# Mutating a nanobody against the restriction enzyme ScaI

The target was ScaI, a type II restriction enzyme that cuts DNA at a specific sequence. The site was a patch of loops, flanked by helices and strands, where acidic side chains and exposed backbone lay beside prolines, a valine and aromatic rings. All structures and binding effects here were computed, and experiments might show something different.

Target sequence: MKSPYHELPIEMWVTRTRELIDAHPLDPNEIYEVVLTVWDDIFNSKIGSKPFKIGQDLFPRPQIMAYFLHELIPLEFSSRYPGVWRREETADEKDLVYIPDPNYSIEIKTSSSAKRIFGNRSYTQEAENSKKSKSGYYLAINFQRFSSSQKPRIIGVRFGWIDHFDWIGQATATGQQARLDLASERYKLLNLPLQ

Starting nanobody: QVQLQESGGGLEQPGGSLRLSCATSGVIYELHDMGWYRQAPGKQRELVATFLVDGGTKYADFVEGRFTISRDNAKNTVYLQMNGLRPEDTAVYYCHAVFRASRSSRRGYYWGQGTQVTVSS

Backbone model:
Amino acid sequence: MKSPYHELPIEMWVTRTRELIDAHPLDPNEIYEVVLTVWDDIFNSKIGSKPFKIGQDLFPRPQIMAYFLHELIPLEFSSRYPGVWRREETADEKDLVYIPDPNYSIEIKTSSSAKRIFGNRSYTQEAENSKKSKSGYYLAINFQRFSSSQKPRIIGVRFGWIDHFDWIGQATATGQQARLDLASERYKLLNLPLQ
Amino acid sequence: QVQLQESGGGLEQPGGSLRLSCATSGVIYELHDMGWYRQAPGKQRELVATFLVDGGTKYADFVEGRFTISRDNAKNTVYLQMNGLRPEDTAVYYCHAVFRASRSSRRGYYWGQGTQVTVSS
Repeated sequence: MKSPYHELPIEMWVTRTRELIDAHPLDPNEIYEVVLTVWDDIFNSKIGSKPFKIGQDLFPRPQIMAYFLHELIPLEFSSRYPGVWRREETADEKDLVYIPDPNYSIEIKTSSSAKRIFGNRSYTQEAENSKKSKSGYYLAINFQRFSSSQKPRIIGVRFGWIDHFDWIGQATATGQQARLDLASERYKLLNLPLQ
Repeated sequence: QVQLQESGGGLEQPGGSLRLSCATSGVIYELHDMGWYRQAPGKQRELVATFLVDGGTKYADFVEGRFTISRDNAKNTVYLQMNGLRPEDTAVYYCHAVFRASRSSRRGYYWGQGTQVTVSS
């Protein structure tokens, strides 16, 4: 599938991204609300019979908080839209699957960075046969970690379309991380709620 | 308020045929997708066939060419022609659509009440 930005000048990218968000079956305001609801649910969860609570008794590392976001967001949508939205079931699928048309499925990226999201170096590659595409709809979430805030918050929620070639690997062959091209991250992911 | 209403279900013998209809009451400003799901007892609801936003169609693998989805845009009606029915096709069949009812509204997710299809000898 050709990029929806194919042959567009950069100044048209924000407009195209808005068109792509508008074409998506999920309301971007609902996406924003779900992210905040899930975050709040993590802190309201009761662990064990005492109970223990995150943010009071437990102060998980960013990877654990990211795991909760990554797992609970698809579960929340699957609960709201049974049979239509579900979480991934195989390694070949995006994190949040739109059953009628997988082209609308969403990859979720979370980071305790203030402004950026990251991926594996493999995100720079076009998908091979039977592997999931790294091009498509992305939900980007930035959150505070406990080491930097006593009351960690969601600090950014962005939605849009990222192409596999928007990911840039590290300069060395041994690097395992990729980041987004700055213009791509700025103009192909828009802050929620939309203006 | 938009409603989807299925009809055409019933009892049929293996190898037989049924034609399901799904009529929409209300205004569709912009259709995203519309199609058919089914749910057998004790199983999860699964996609059978759908129209995509680009006018294309998608069928579940288990359909194996036996079912055909079609539509009449003048009547806002979607059909599922079911041929070569098998006992494993026994389920409640649901119409589903995702669409905006107006230019300014968000897309809604709409289900019909379902129609029973039973295939037994």

Residues are numbered sequentially along each chain, without an antibody numbering scheme. Each variant was made from, and compared with, the best design so far, called the parent sequence.

1. His32Met + Leu52Lys + Tyr109Ile altered all three CDRs. In CDR1, His32 had hydrogen-bonded to the target's Ala23 backbone and rested against Pro25 and Tyr104, while Leu52 in CDR2 touched target Asp101. In CDR3, Tyr109 had nestled among target Pro25, Tyr81, Val84 and Trp85, hydrogen-bonding to Trp85 and the Pro25 backbone. The change greatly decreased predicted affinity. No reliable pose emerged, and the damage could not be assigned to any one mutation.

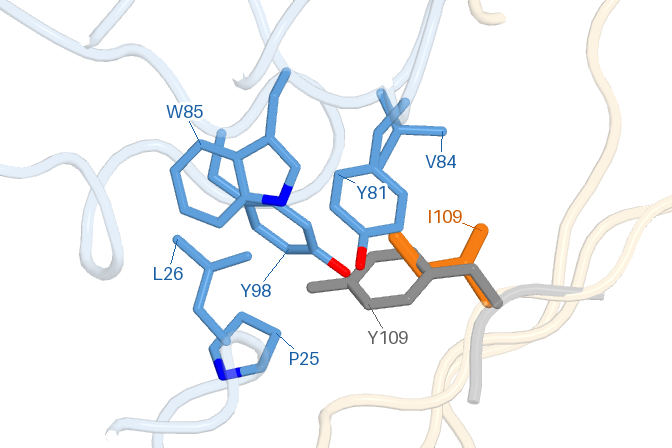
Tyr109Ile is laid onto the earlier pose near target Pro25, Tyr81, Val84 and Trp85, with the old side chain gray, the new one orange and target residues blue. Throughout, dashed lines are the polar contacts of just the one model drawn; the text goes by what most predictions agree on, which may be fewer bonds.

2. Thr50Val changed a CDR2 residue that only grazed target Pro100. This variant was predicted to bind more tightly and became the parent sequence. Valine has a methyl in place of threonine's hydroxyl, but it grazed Pro100 just as lightly, so the contacts did not explain the gain.

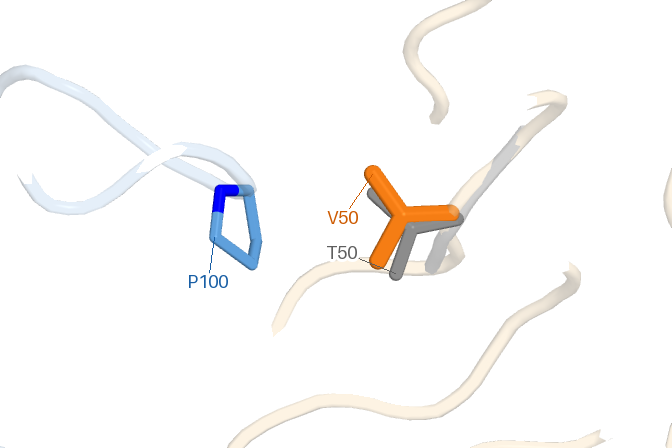
Thr50Val is shown beside target Pro100.

3. His32Tyr + Arg107Phe + Tyr109Gln replaced the histidine by target Ala23, the tyrosine by target Trp85, and a CDR3 arginine that hydrogen-bonded to the target backbone at Asp22 and His24. Incorporating them sharply reduced modelled affinity. The nanobody could not be placed with confidence, perhaps because several hydrogen bonds to the target backbone were disturbed at once.

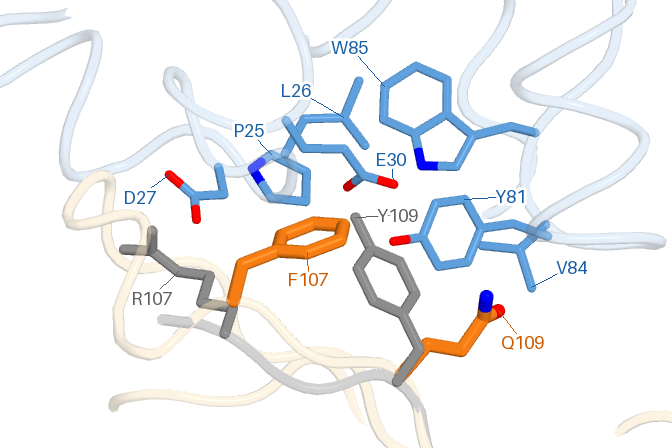
Tyr109Gln and Arg107Phe are laid onto the earlier pose near target Pro25, Asp27, Tyr81 and Trp85.

4. Arg106Tyr replaced a CDR3 arginine that formed a salt bridge with target Asp27. Under this mutation, computed binding was much worse. Tyrosine still leaned on Asp27 but could not pair with its charge. Binder Arg100 also lost its salt bridge to target Asp22, and binder Arg107 its bond to the target's His24 backbone. This acidic edge probably favored a cation.

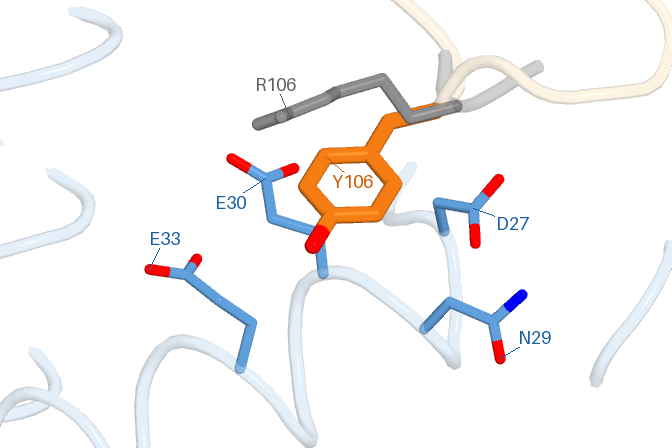
Arg106Tyr is shown near target Asp27, Asn29, Glu30 and Glu33, with the old binder laid onto the new pose.

5. Arg107Lys exchanged the arginine that bonded to the target backbone at Asp22 and His24 and lay against Ala23 and Pro25. The predicted effect was favorable, and the mutation joined Thr50Val in the parent sequence. Lysine kept those hydrogen bonds and now packed against target His24 and Pro25. Its compact ammonium group may have fitted among the backbone carbonyls better than the broad guanidinium.

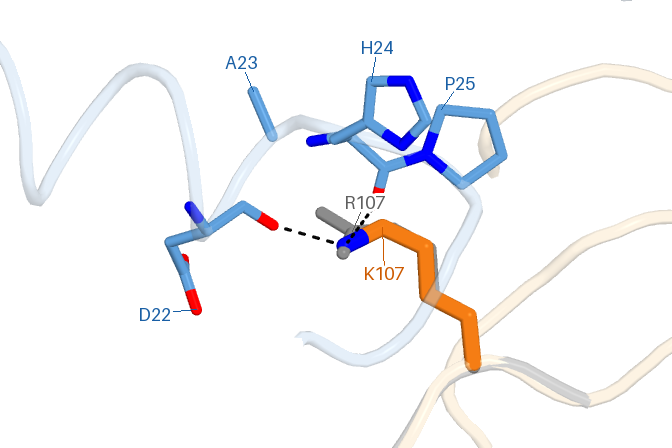
Arg107Lys is shown with target Asp22, Ala23, His24 and Pro25.

6. Arg106Asn + Lys107Thr + Tyr109Leu replaced the CDR3 side chains that held, respectively, the target's Asp27, its Asp22 and His24 backbone, and its Pro25 and Trp85 patch. Versus the parent sequence, the variant was predicted to bind far worse. It had no dependable pose, plausibly because both positive charges and the aromatic ring disappeared together.

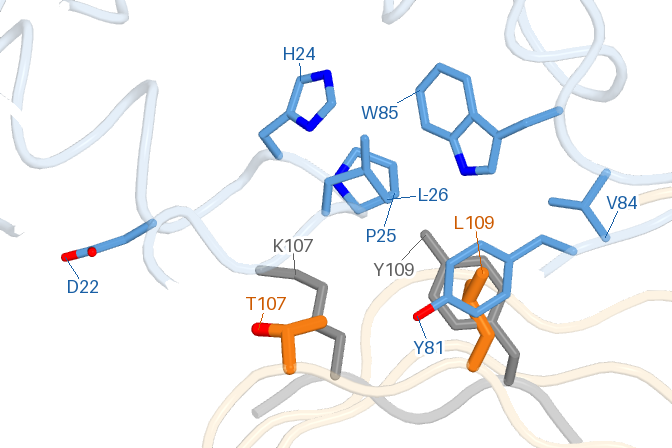
Tyr109Leu and Lys107Thr are shown with target Asp22, His24, Pro25 and Trp85.

7. Asp33Tyr replaced a CDR1 aspartate that hydrogen-bonded to target Tyr98. The change markedly decreased computed affinity. Yet the new ring touched target Pro25, Tyr98 and Tyr104 and hydrogen-bonded to Asp101. Binder His32 shifted its packing from target Tyr104 to Ala23, and binder Arg100 lost its bond to the target's Asp22 backbone, so the added bulk may have unsettled its neighbors.

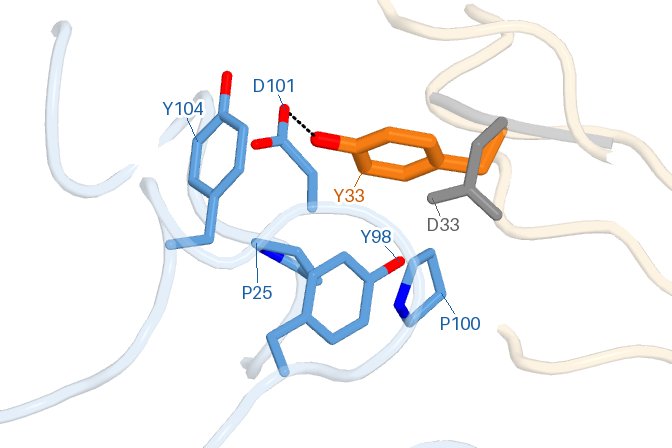
Asp33Tyr is shown among target Pro25, Tyr98, Asp101 and Tyr104.

8. His96Lys changed a residue at the base of CDR3 that rested on target Val84. Here the nanobody was predicted to bind much more loosely. No trustworthy pose was found, though a full charge beside a nonpolar valine could have been costly to bury.

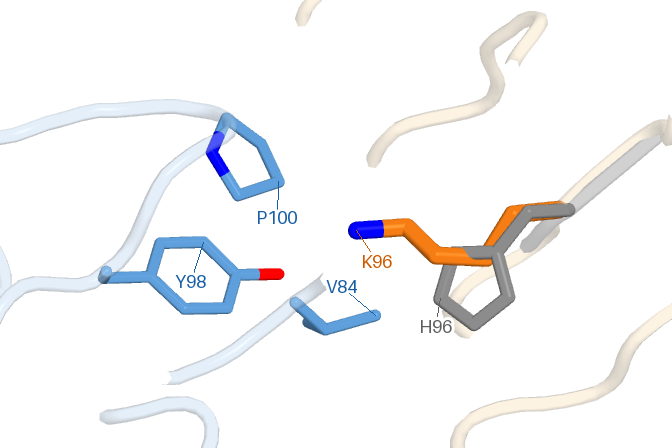
His96Lys is laid onto the earlier pose near target Val84, Tyr98 and Pro100.

9. His32Tyr + Val53Ala + Phe99Leu changed the histidine bonded to target Ala23, a CDR2 valine that brushed target Tyr104, and a CDR3 phenylalanine with no persistent contact. Incorporating them strongly reduced predicted affinity. The pose shifted, leaving binder Tyr32 and Ala53 without steady partners and Leu99 just reaching target Pro25. Binder Arg100 left target Asp22 for Tyr104. That rearrangement may have been the cost, but no single mutation could be blamed.

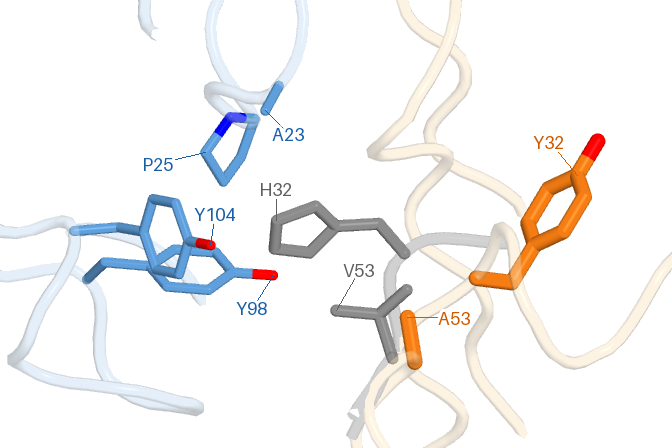
His32Tyr and Val53Ala are shown with target Ala23, Pro25, Tyr98 and Tyr104.

10. Asp33Ala shortened the side chain that hydrogen-bonded to target Tyr98. With this mutation, modelled binding was far worse. Alanine only skimmed that tyrosine, suggesting that the hydrogen bond mattered in this parent sequence.

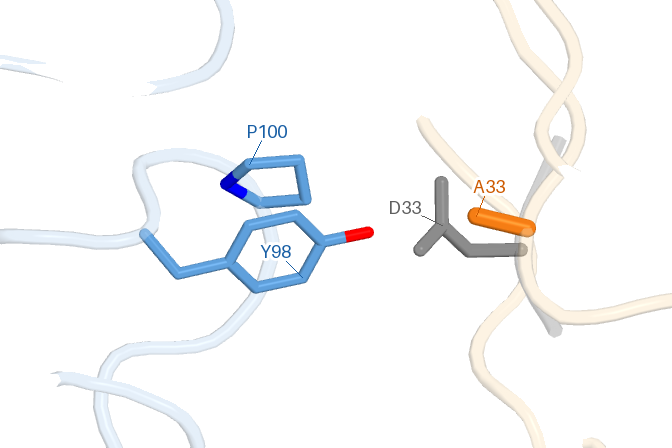
Asp33Ala is shown beside target Tyr98 and Pro100.

11. His32Phe replaced the imidazole that bonded to the target's Ala23 backbone and lay against Pro25 and Tyr104. The computed effect was strongly unfavorable. Phenylalanine found no lasting contact, and binder Arg100 again abandoned target Asp22, this time for Ala23, Pro25 and Tyr104. A ring with no hydrogen-bonding group probably could not hold this position.

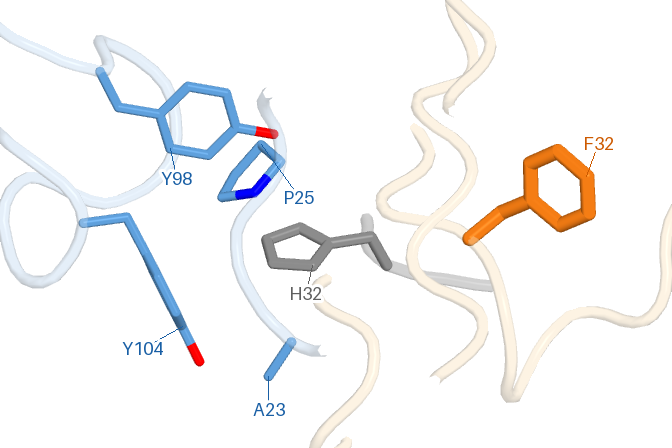
His32Phe is shown with target Ala23, Pro25, Tyr98 and Tyr104.

12. Lys58Phe + Arg106Tyr + Tyr109Val replaced a CDR2 lysine bonded to the target's Pro100 backbone, along with the CDR3 partners of target Asp27 and Trp85. Against the parent sequence, the variant was expected to bind much worse. Its placement was uncertain. Arg106Tyr had already been harmful alone, so little could be inferred about the other mutations.

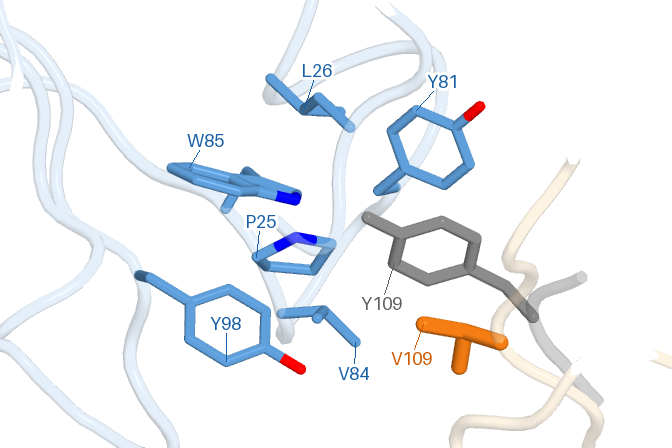
Tyr109Val is laid onto the earlier pose near target Pro25, Tyr81, Val84 and Trp85.

13. Asp33Leu + Val53Trp + Val98Tyr replaced the aspartate bonded to target Tyr98, the valine near target Tyr104, and a CDR3 valine that lightly touched target Pro25 and Tyr98. The change steeply decreased predicted affinity. No convincing pose remained, and three larger side chains may have overcrowded this part of the interface.

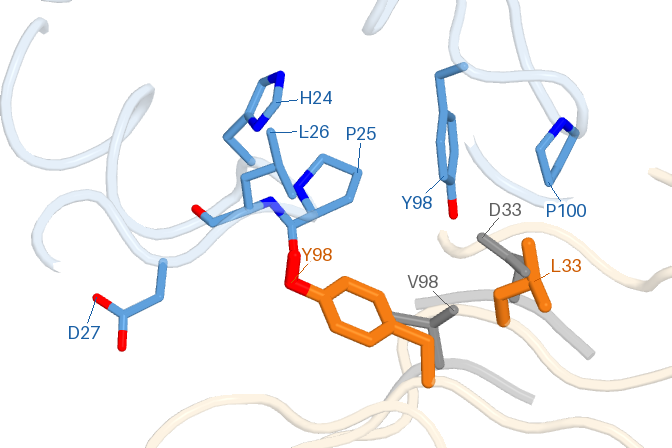
Val98Tyr and Asp33Leu are shown with target His24, Pro25, Tyr98 and Pro100.

14. His32Tyr + Asp33Ala + Val98Ile changed the residues bonded to the target's Ala23 backbone and Tyr98, plus the valine grazing target Pro25 and Tyr98. This variant was predicted to bind more tightly, and all three mutations entered the parent sequence. Binder Tyr32 hydrogen-bonded to the target's Asp22 backbone and lay on Ala23, while binder Ile98 packed against target Tyr98, which Ala33 scarcely reached. Binder Tyr37, Leu52 and Val53 gained packing on target Val84, Pro100 and Tyr104, respectively, as binder Leu47, Val50 and His96 lost theirs. Asp33Ala had been damaging alone, and His32Tyr had appeared in losing combinations. Nonpolar packing on target Tyr98 may have replaced the lost hydrogen bond, but the credit belonged to the set.

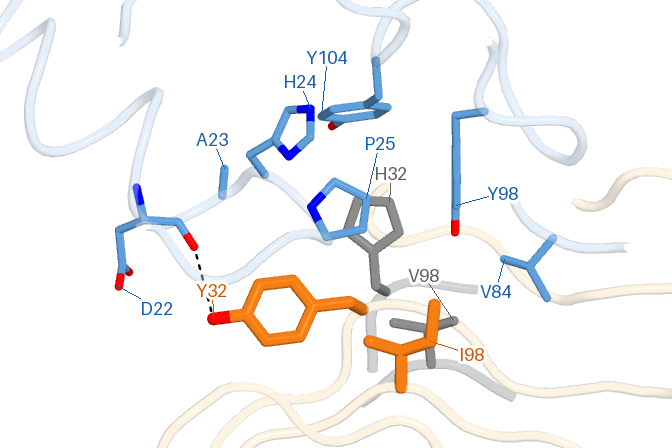
His32Tyr and Val98Ile are shown with target Asp22, Ala23, Pro25 and Tyr98.

15. Ile98Phe enlarged the binder residue now seated against target Tyr98. Incorporating it greatly reduced computed affinity. With no reliable pose, the reason was uncertain, but a rigid ring may have been too big for a space that accepted valine and isoleucine. The earlier variant containing Val98Tyr was consistent with that reading.

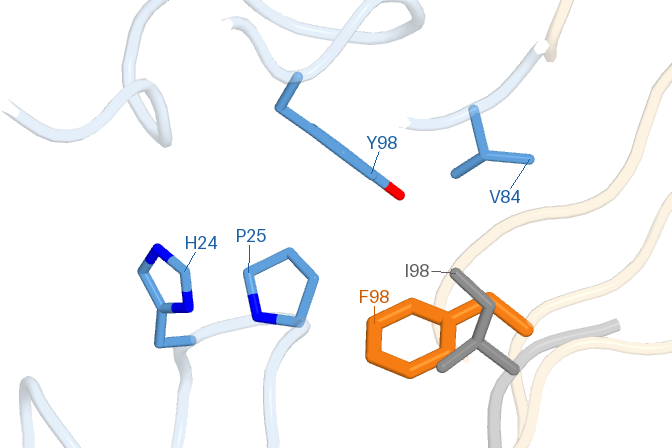
Ile98Phe is shown among target His24, Pro25, Val84 and Tyr98.

16. Ala33Pro + Val50Thr + Arg106Pro changed the residues that brushed target Tyr98 and Pro100, and the arginine that now lay along target Asp27 and Asn29 and formed a salt bridge with target Glu33. Under these mutations, predicted binding was far worse. Binder Thr50 packed against target Pro100, but binder Pro33 had no steady contact and Pro106 hardly reached target Asp27. Binder Lys107 also lost its packing and main-chain hydrogen bond to Asp27. Removing a charge and constraining CDR3 probably contributed, although neither effect was isolated.

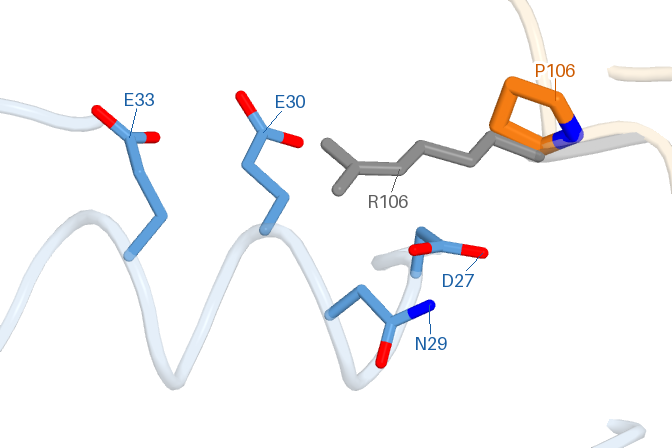
Arg106Pro is shown near target Asp27, Asn29, Glu30 and Glu33.

The best design was variant 14, carrying His32Tyr + Asp33Ala + Thr50Val + Val98Ile + Arg107Lys. It was predicted to bind far better than the starting nanobody, with a confidently modelled interface.

Final sequence: QVQLQESGGGLEQPGGSLRLSCATSGVIYELYAMGWYRQAPGKQRELVAVFLVDGGTKYADFVEGRFTISRDNAKNTVYLQMNGLRPEDTAVYYCHAIFRASRSSRKGYYWGQGTQVTVSS

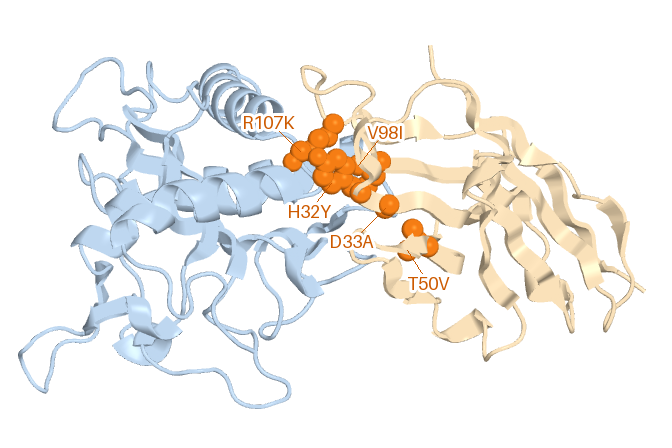
The whole final complex is shown with the target pale blue, the binder pale orange and the side chains that differ from the start as orange spheres.

Against this target, the predictions favored an interface carried largely by CDR3. They preferred arginine at binder position 106, facing the acidic target residues Asp27 and Glu33, and lysine at 107, donating hydrogen bonds to the target backbone at Ile21, Asp22 and His24. Binder Tyr109 combined aromatic packing with hydrogen bonds to target Pro25 and Trp85. Every variant that replaced it fared badly, although it was never mutated alone.

Nearby, the predictions favored a hydrogen-bonding tyrosine at binder position 32, a small alanine at 33 and a branched aliphatic isoleucine at 98, introduced together. Valine was preferred to threonine at 50, for unclear reasons. The binder's framework residues Tyr37 and Trp111 covered target Val84, while its Leu52, Val53 and Lys58 lay along target Pro100, Asp101 and Tyr104. The changes to avoid, by these predictions, were removing the charge at binder position 106, putting lysine at 96 or phenylalanine at 32, placing aromatic rings at 33 or 98, and trimming Asp33 without the accompanying mutations.